# Working through a nanobody interface on an OmpA-like protein

The surface this nanobody covers is made of two helices and the loop that follows the second. It belongs to an OmpA-like peptidoglycan-associated protein from Streptomyces, and the sequence here may be just one domain. All structures and binding changes below are computed from predicted interfaces, not measured.

Target: MTHELQAEVLFSRDSARLGGSARSRIASIAREIEQRAATRVRVAGFTDDLGSSTHGDVLSKQRADAVRDVLASELRPTAITVESRGFGERHPVASNATEAGRMKNRRVEISFT

Starting nanobody: EVQLVESGGGLVQPGGSLRLSCAASGFTISDYAMSWVRQAPGKGLEWIGRIGMIGTIYYNPSLKSLVTISRDNSKNTLYLQMNSLRAEDTATYYCAKADRSPITYWDLGGLDYWGQGTTVTVSS

A model of the two together, with the target as the first chain:
């Protein structure tokens, strides 16, 4: 199962600080993880291709970690692994040539099994 | 500067109830997972429970019938309600802040700041 959340929904601009509405979105995903009795959760962060590749790598990791921390704090303390990784500008899902495509690429993906 | 100050401990008779408080300063309590931990005299640390950033609570299964964790964000304060206390519940009770969100099994290992503790004595 995979959820894709756009960065503008979750974070302030160029930040890994979670906004107010982000917490309720993450809470509903945590409930789904528990309902499905998932044992493995992966959080992946991504950026568009603007700015330096190094900045994108750092920001995507920080964003993935922020989401992971909220998820882990809300899940059972046993039998669930929660991992996070930043991919920077790698693995775009849309063209970076347009702002609409860049918005889709600026995202966090939450998958669980 | 991070501070956690527990209060509300004292002497209580068996079967009694007690509510402990943990006043936090230097950080926003809902930005971290928070735990209660206790240590009986001569014993190791025992994890009581954890409240998550959004408020989901998990308890040590052996204690969950005795305790209730709550949080008042407007007062930046964590609470532990204890009921039907027994002599074996005599301990120093600590609140603690996670360094990072708890990673599953070793909640005690992820706690980077601890209060001074408050002592509860259950005695007839």
């Amino acid at each position: 199962m995979t959820h894709e959340l756009q960065a503008e929904v979750l974070f302030s601009r160029d930040s890994a600080r979670l906004g107010g509405s982000a917490r309720s979105r993450i809470a509903s995903i945590a409930r789904e993880i528990e309902q499905r009795a998932a044992t493995r959760v992966r959080v992946a962060g991504f950026t568009d291709d603007l700015g330096s590749s190094t900045h994108g790598d750092v920001l995507s990791k920080q964003r993935a970690d922020a989401v992971r921390d909220v998820l882990a704090s809300e899940l059972r303390p046993t039998a669930i692994t929660v991992e996070s990784r930043g991919f920077g500008e790698r693995h775009p899902v849309a063209s970076n040539a347009t702002e609409a495509g860049r918005m889709k690429n600026r995202r966090v993906e939450i998958s669980f099994t | 500067e991070v501070q956690l100050v527990e209060s509300g401990g004292g002497l209580v008779q068996p079967g009694g109830s007690l509510r402990l408080s943990c006043a936090a300063s230097g950080f926003t309590i809902s930005d971290y997972a928070m735990s209660w931990v206790r240590q009986a005299p001569g014993k190791g640390l025992e994890w009581i429970g954890r409240i998550g950033m959004i408020g989901t609570i998990y308890y040590n299964p052996s204690l969950k019938s005795l305790v209730t964790i709550s949080r008042d964000n407007s007062k930046n304060t964590l609470y532990l309600q204890m009921n039907s206390l027994r002599a074996e519940d005599t301990a120093t009770y600590y609140c603690a802040k996670a360094d990072r969100s708890p990673i599953t099994y070793w909640d005690l290992g992820g706690l980077d700041y601890w209060g001074q503790g408050t002592t509860v004595t259950v005695s007839s």

Numbering runs sequentially along each chain, without an antibody scheme. At the start, the binder's CDR2 loop lays M53, I54 and T56 against the helices around target E74, while binder Y58 covers the target loop from L75 to P77. CDR3 reaches target D69, S73, P77 and T78. Each variant adds binder mutations to the running best, initially this starting design.

## 1. M53->Q and Y58->D

Q: If the running best acquires M53->Q and Y58->D, which way does binding move?

A: Sharply downward, the model predicts, with no reliable pose. Binder M53 originally rests against target D69, V70 and S73, and binder Y58 covers the loop. Polar replacements probably weaken both patches.

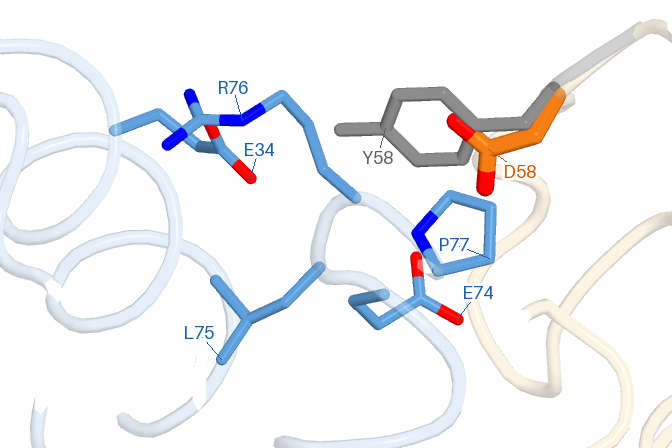
Y58->D overlaid on the earlier pose near target E34 and L75 to P77, with the old side chain gray, the new one orange and target residues blue. Throughout, dashed lines are the polar contacts of just the one model drawn; only those that persist from model to model count as bonds in the text.

## 2. G52->A, I54->P and S101->T

Q: Better, worse or a tie for G52->A, I54->P and S101->T?

A: Far worse in prediction, and the binder's placement is uncertain. The backbone of binder I54 hydrogen-bonds to target E74. Proline has no backbone NH to donate, which is one plausible cause.

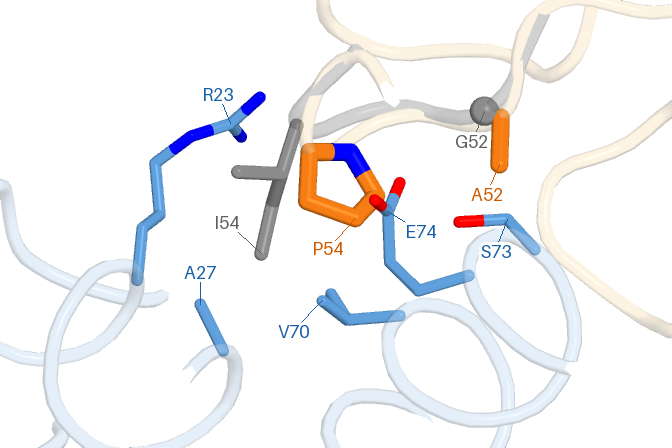
I54->P and G52->A overlaid on the earlier pose near target R23, S73 and E74.

## 3. R50->Y, I54->M and Y58->G

Q: Do R50->Y, I54->M and Y58->G make the binder stickier?

A: No, it is predicted to be much less sticky, with no convincing fit. Glycine removes the ring covering the target loop, and tyrosine may not reproduce binder R50's hydrogen bonds to the backbone of target S73 and L75.

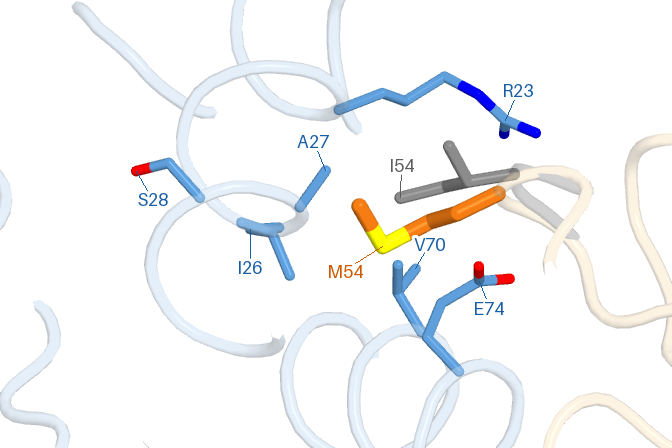
I54->M overlaid on the earlier pose near target R23, A27, V70 and E74.

## 4. M53->L and S101->M

Q: After M53->L and S101->M, does the nanobody bind more or less avidly?

A: Far less avidly in the model, which cannot place it reliably. Leucine is hydrophobic too, but its branching may fit poorly beside target V70. Binder S101 also loses the hydroxyl that bonds to target D69's backbone.

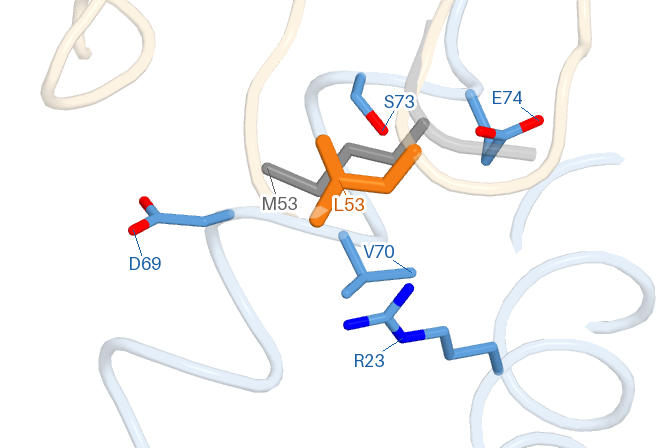
M53->L beside target D69, V70 and S73.

## 5. M53->N and I54->K

Q: Where would binding go with M53->N and I54->K?

A: Steeply down, by prediction, and no trustworthy pose emerges. Both original side chains lie against target V70, a nonpolar contact that an amide and a charged amine probably serve poorly.

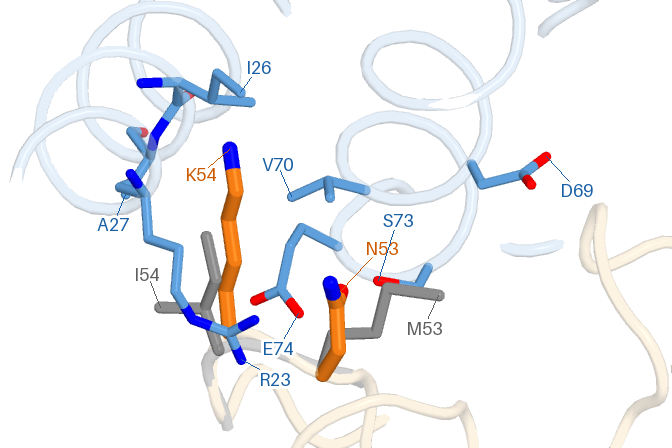
M53->N and I54->K overlaid on the earlier pose near target A27, V70 and E74.

## 6. M53->H, R100->I and D107->F

Q: How does the variant with M53->H, R100->I and D107->F rate?

A: Far worse, as computed, with its position unresolved. Replacing binder R100 removes a like charge near target R68, and binder D107 has no steady contact to lose. That casts suspicion on histidine at 53 without isolating it.

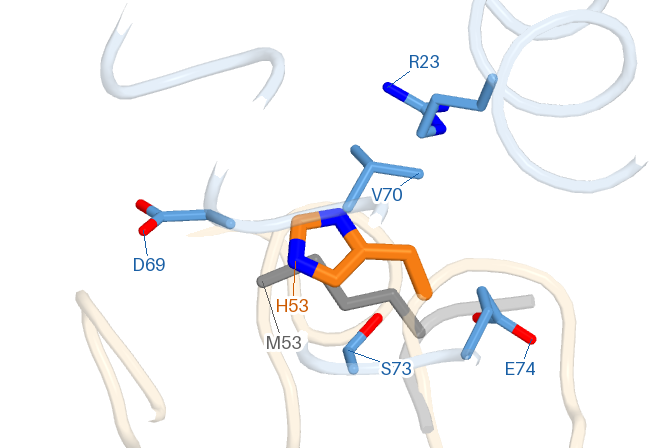
M53->H beside target D69, V70 and S73.

## 7. G52->L, Y58->R and I103->A

Q: Is the binder stickier with G52->L, Y58->R and I103->A?

A: No, predicted binding falls greatly and the pose is unreliable. Binder G52 sits just beside target S73 and E74, where leucine may not fit. Arginine at 58 would also bring positive charge toward target R76.

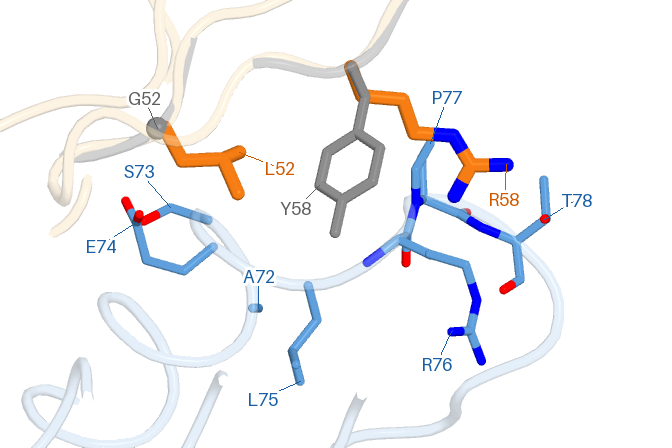
Y58->R and G52->L overlaid on the earlier pose near target S73 to P77.

## 8. T56->S, Y58->H and T104->S

Q: Is binding more or less avid after T56->S, Y58->H and T104->S?

A: Much less avid, the model says. Binder S56 keeps its bonds to target E74, while binder S104 loses a faint loop contact. Binder H58 stays on the loop but gives up hydrogen bonds to target E34 and R76. Its smaller, more polar ring may cover that surface less well.

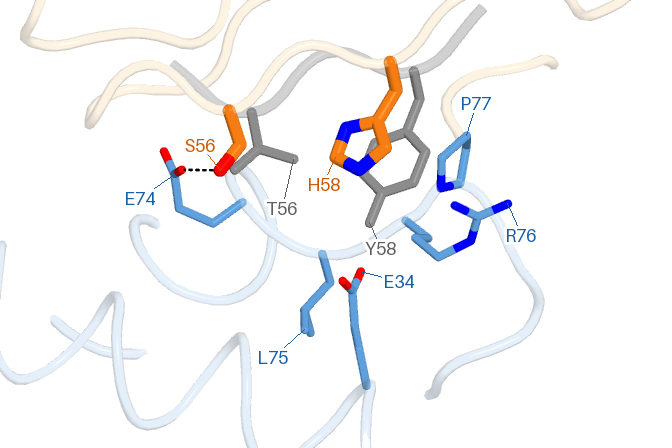
Y58->H and T56->S with target E34 and E74 to P77.

## 9. G55->S, S101->Q and T104->S

Q: Suppose the running best takes G55->S, S101->Q and T104->S. Which way does binding move?

A: Probably nowhere, as the prediction stays about flat. Binder S55 gains a backbone hydrogen bond to target E74, and binder Q101 trades a bond to target D69 for contact with target S73. These may cancel, and the starting design stays.

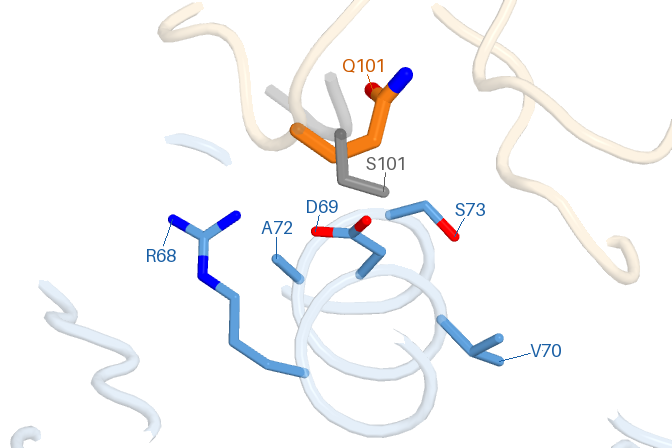
S101->Q beside target D69, A72 and S73.

## 10. M53->H and Y105->M

Q: Which tag suits M53->H with Y105->M: better, worse or tie?

A: Worse, by a wide predicted margin, and without a dependable pose. Histidine may again be a poor substitute against target V70. The variant also removes binder Y105's ring from target T78, so either mutation could be responsible.

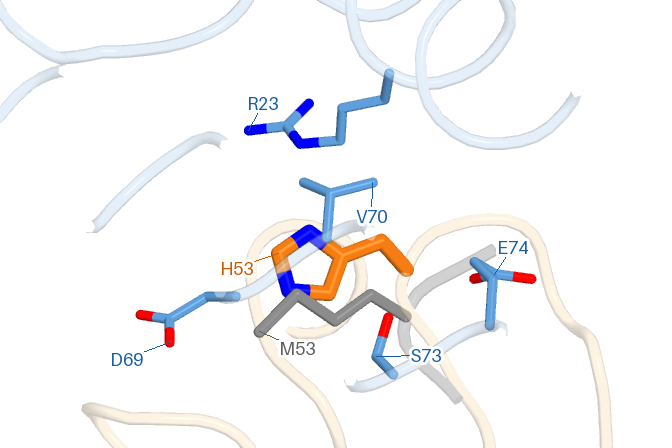
M53->H among target R23, D69, V70 and S73.

## 11. I54->A and T104->R

Q: Do I54->A and T104->R make the binder stickier?

A: Yes, stickier in prediction, and both enter the running best. Binder A54 lets go of target A27 and V70 but keeps target R23 and E74. Binder R104 only grazes target T78 and T81.

The gains appear elsewhere: binder D31 forms a salt bridge with target R17, binder G55's backbone bonds to target E74, and binder W106 meets target P77. Binder R100 also no longer sits close to target R68. A smaller residue at 54 may let the nanobody settle differently, though neither mutation is tested alone.

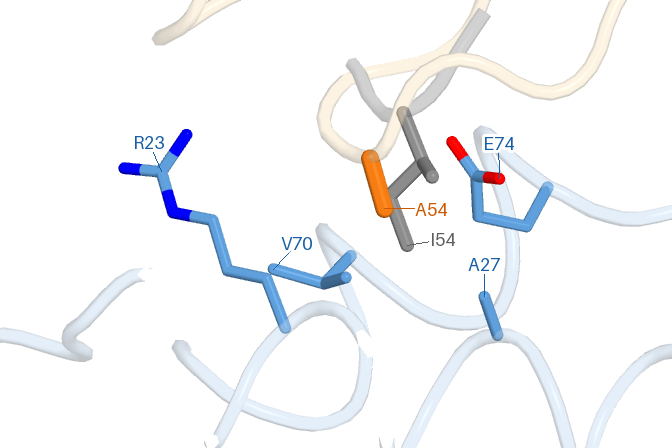
I54->A with target R23, A27, V70 and E74.

## 12. Y58->F, I103->T and W106->Y

Q: After Y58->F, I103->T and W106->Y, does the nanobody bind more or less avidly?

A: More avidly, as modelled, and all three carry forward. Binder F58 loses tyrosine's hydrogen bonds but lies against target E74, L75 and R76, suggesting that the ring matters more than the hydroxyl. Binder T103 pairs backbone to backbone with V82 in a target strand, where isoleucine has no steady contact. Binder Y106 only brushes target P77, and binder T56 gains a hydrogen bond to target R31.

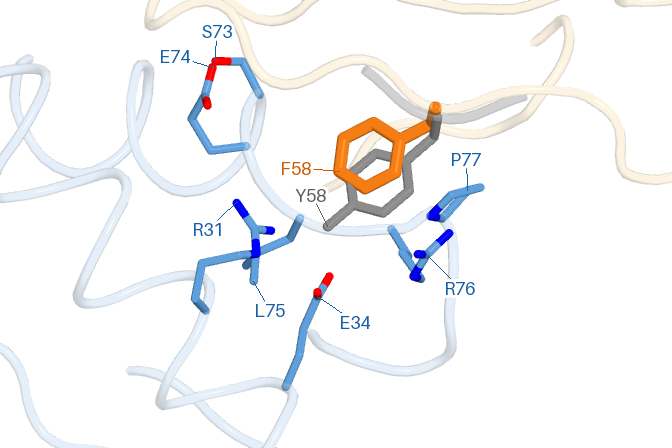
Y58->F with target E34, E74, L75 and R76.

## 13. A33->L and A54->W

Q: Which way would A33->L and A54->W push binding?

A: Far downward, the model predicts. Binder W54 reaches target L18, I26 and V70, and binder L33 presses against target S73. Yet binder S30, D31 and M53 all lose polar links to target R23. The added bulk seems to disrupt more than it contributes.

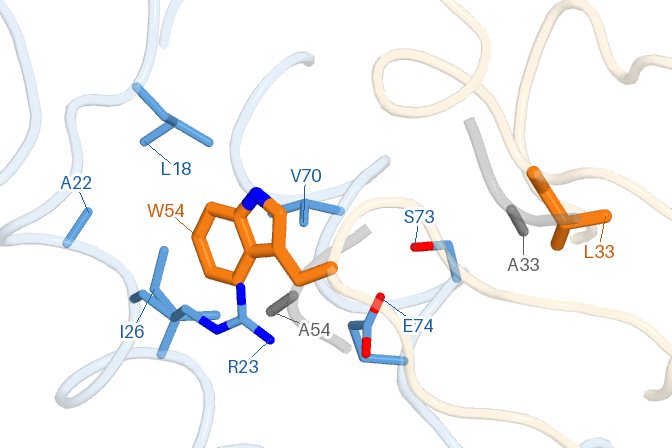
A54->W and A33->L with target L18, R23, I26 and S73.

## 14. P102->R and D107->E

Q: Better, worse or a tie for P102->R and D107->E?

A: Better in prediction, so both join the running best. Where proline only skims target A72, binder R102 makes a backbone hydrogen bond to target R68, so backbone freedom may matter more than charge. The longer binder E107 firms up a slight contact with target P77, and binder T103 now nestles against target V82.

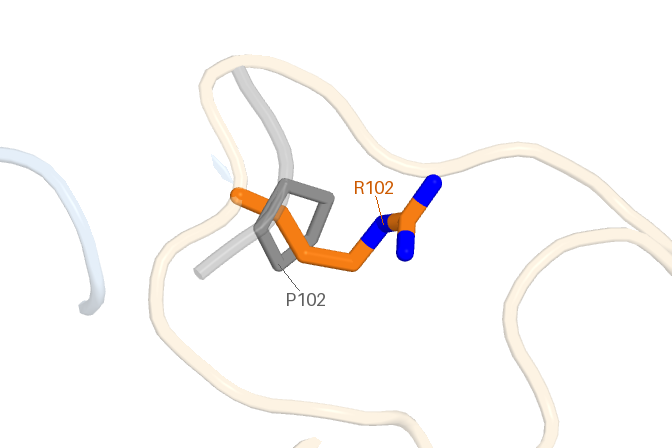
P102->R, with no target residue close enough to be drawn.

## 15. A54->S and E107->Y

Q: Does the binder get stickier with A54->S and E107->Y?

A: No, it is predicted to be far less sticky. Binder S54 keeps alanine's contacts and adds a hydrogen bond to target R23's backbone, while binder Y107 still meets target P77. The contacts do not explain the drop.

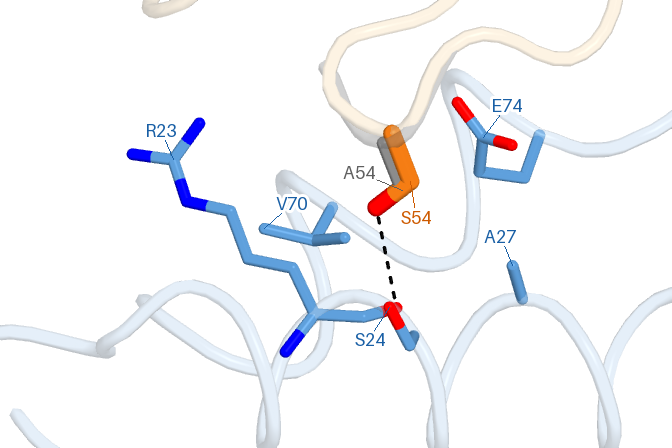
A54->S beside target R23, S24 and E74.

## 16. R50->Y, A54->R and R102->D

Q: Is binding more or less avid with R50->Y, A54->R and R102->D?

A: Much less avid by computation, with no settled pose. Tyrosine may forfeit binder R50's bond to target L75's backbone, and arginine at 54 would bring bulk and positive charge near target R31.

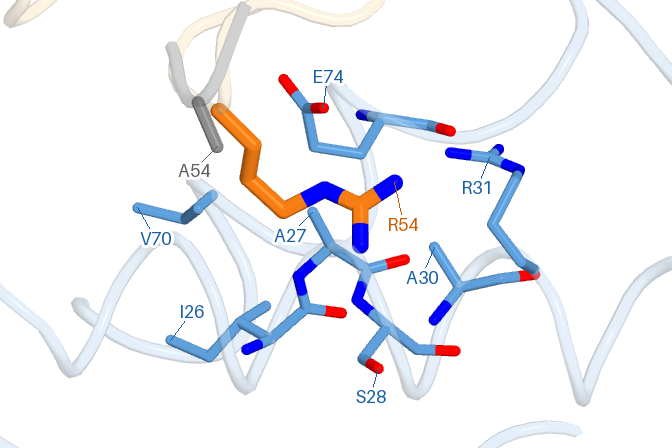
A54->R overlaid on the earlier pose near target A27, R31 and E74.

## 17. A54->N and E107->L

Q: If the running best acquires A54->N and E107->L, where does binding go?

A: Downward, in the prediction. Binder N54 adds contact with target A27, and binder L107 stays against target P77. No lost contact accounts for this, though asparagine may be too large for its site.

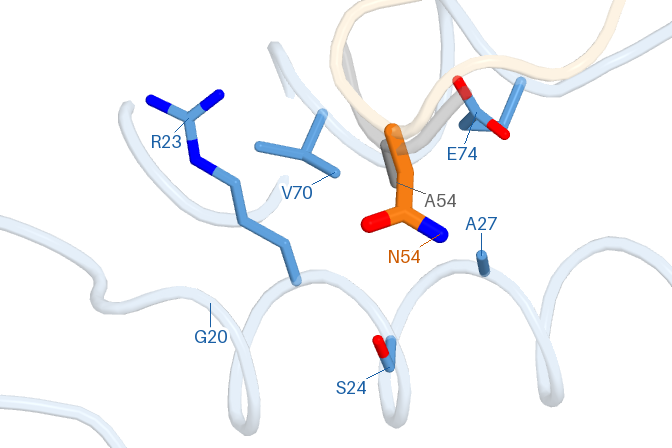
A54->N beside target R23, A27 and E74.

## 18. A54->I and R102->P

Q: How do A54->I and R102->P, both returns to starting residues, rate?

A: Far worse, as predicted. Binder I54 regains target A27 and V70, but binder G55 loses its bond to target E74. Binder P102 lacks the bond to target R68, and binder T103 no longer sits snugly against target V82. The extra hydrophobic contact apparently cannot repay those losses.

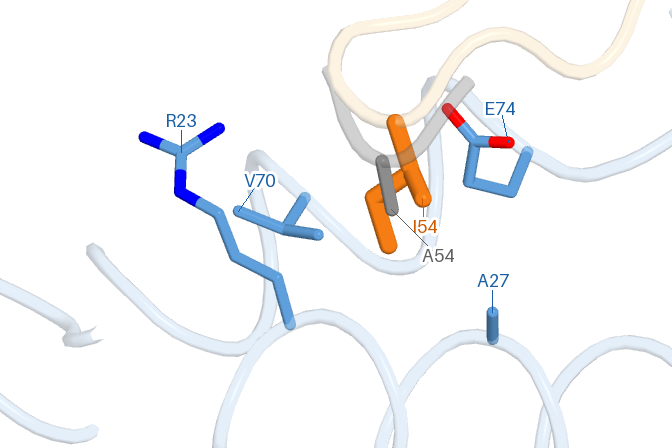
A54->I with target R23, A27, V70 and E74.

## 19. G52->L, R104->T and Y105->F

Q: Do G52->L, R104->T and Y105->F make the binder stickier?

A: No, expected binding drops sharply and the placement is uncertain. In the running best, binder R104 lies along target I80 and T81, and binder Y105 against target A72 and S73. Those contacts may suffer, and leucine at 52 may again crowd the helix.

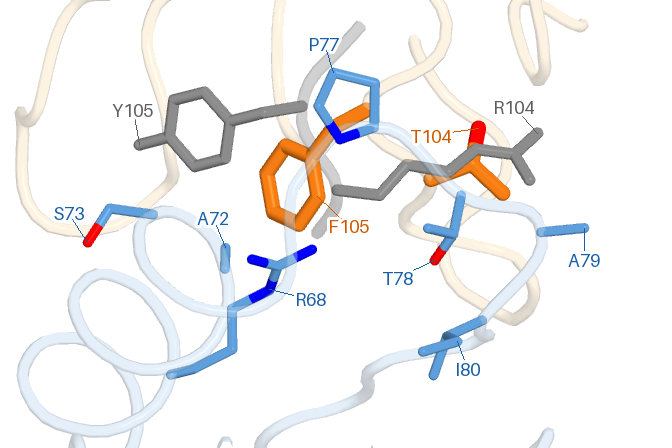
Y105->F and R104->T with target A72, S73 and I80.

## What this target wants

The overall best is variant 14, predicted to bind far better than the start. It carries I54->A, Y58->F, P102->R, I103->T, T104->R, W106->Y and D107->E.

Final nanobody: EVQLVESGGGLVQPGGSLRLSCAASGFTISDYAMSWVRQAPGKGLEWIGRIGMAGTIFYNPSLKSLVTISRDNSKNTLYLQMNSLRAEDTATYYCAKADRSRTRYYELGGLDYWGQGTTVTVSS

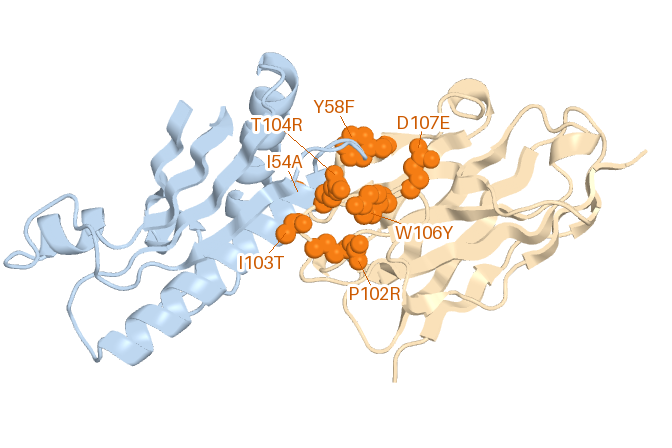
The final complex, with the target pale blue, the binder pale orange and side chains that differ from the start as orange spheres.

The predictions favor a CDR2 whose backbone, from binder M53 to T56, hydrogen-bonds to target E74. They favor glycine at 52, flexible hydrophobic methionine at 53, small alanine at 54 and a nonpolar aromatic ring at 58. Around this core, binder S30 and D31 hold target R23, and binder R50 bonds to target L75's backbone.

In CDR3, they favor a non-proline residue at 102 whose backbone reaches target R68, and threonine at 103 paired with target V82. Long side chains at binder 104 and 107 lie against target I80 and P77 respectively, binder Y105 covers target A72 and S73, and binder R100 forms a salt bridge with target D69.

The predictions disfavor variants that replace binder R50, G52 or M53, enlarge binder A54, or put glycine, histidine or a charged residue at binder 58. Because every variant combines mutations, each single-position preference remains an inference.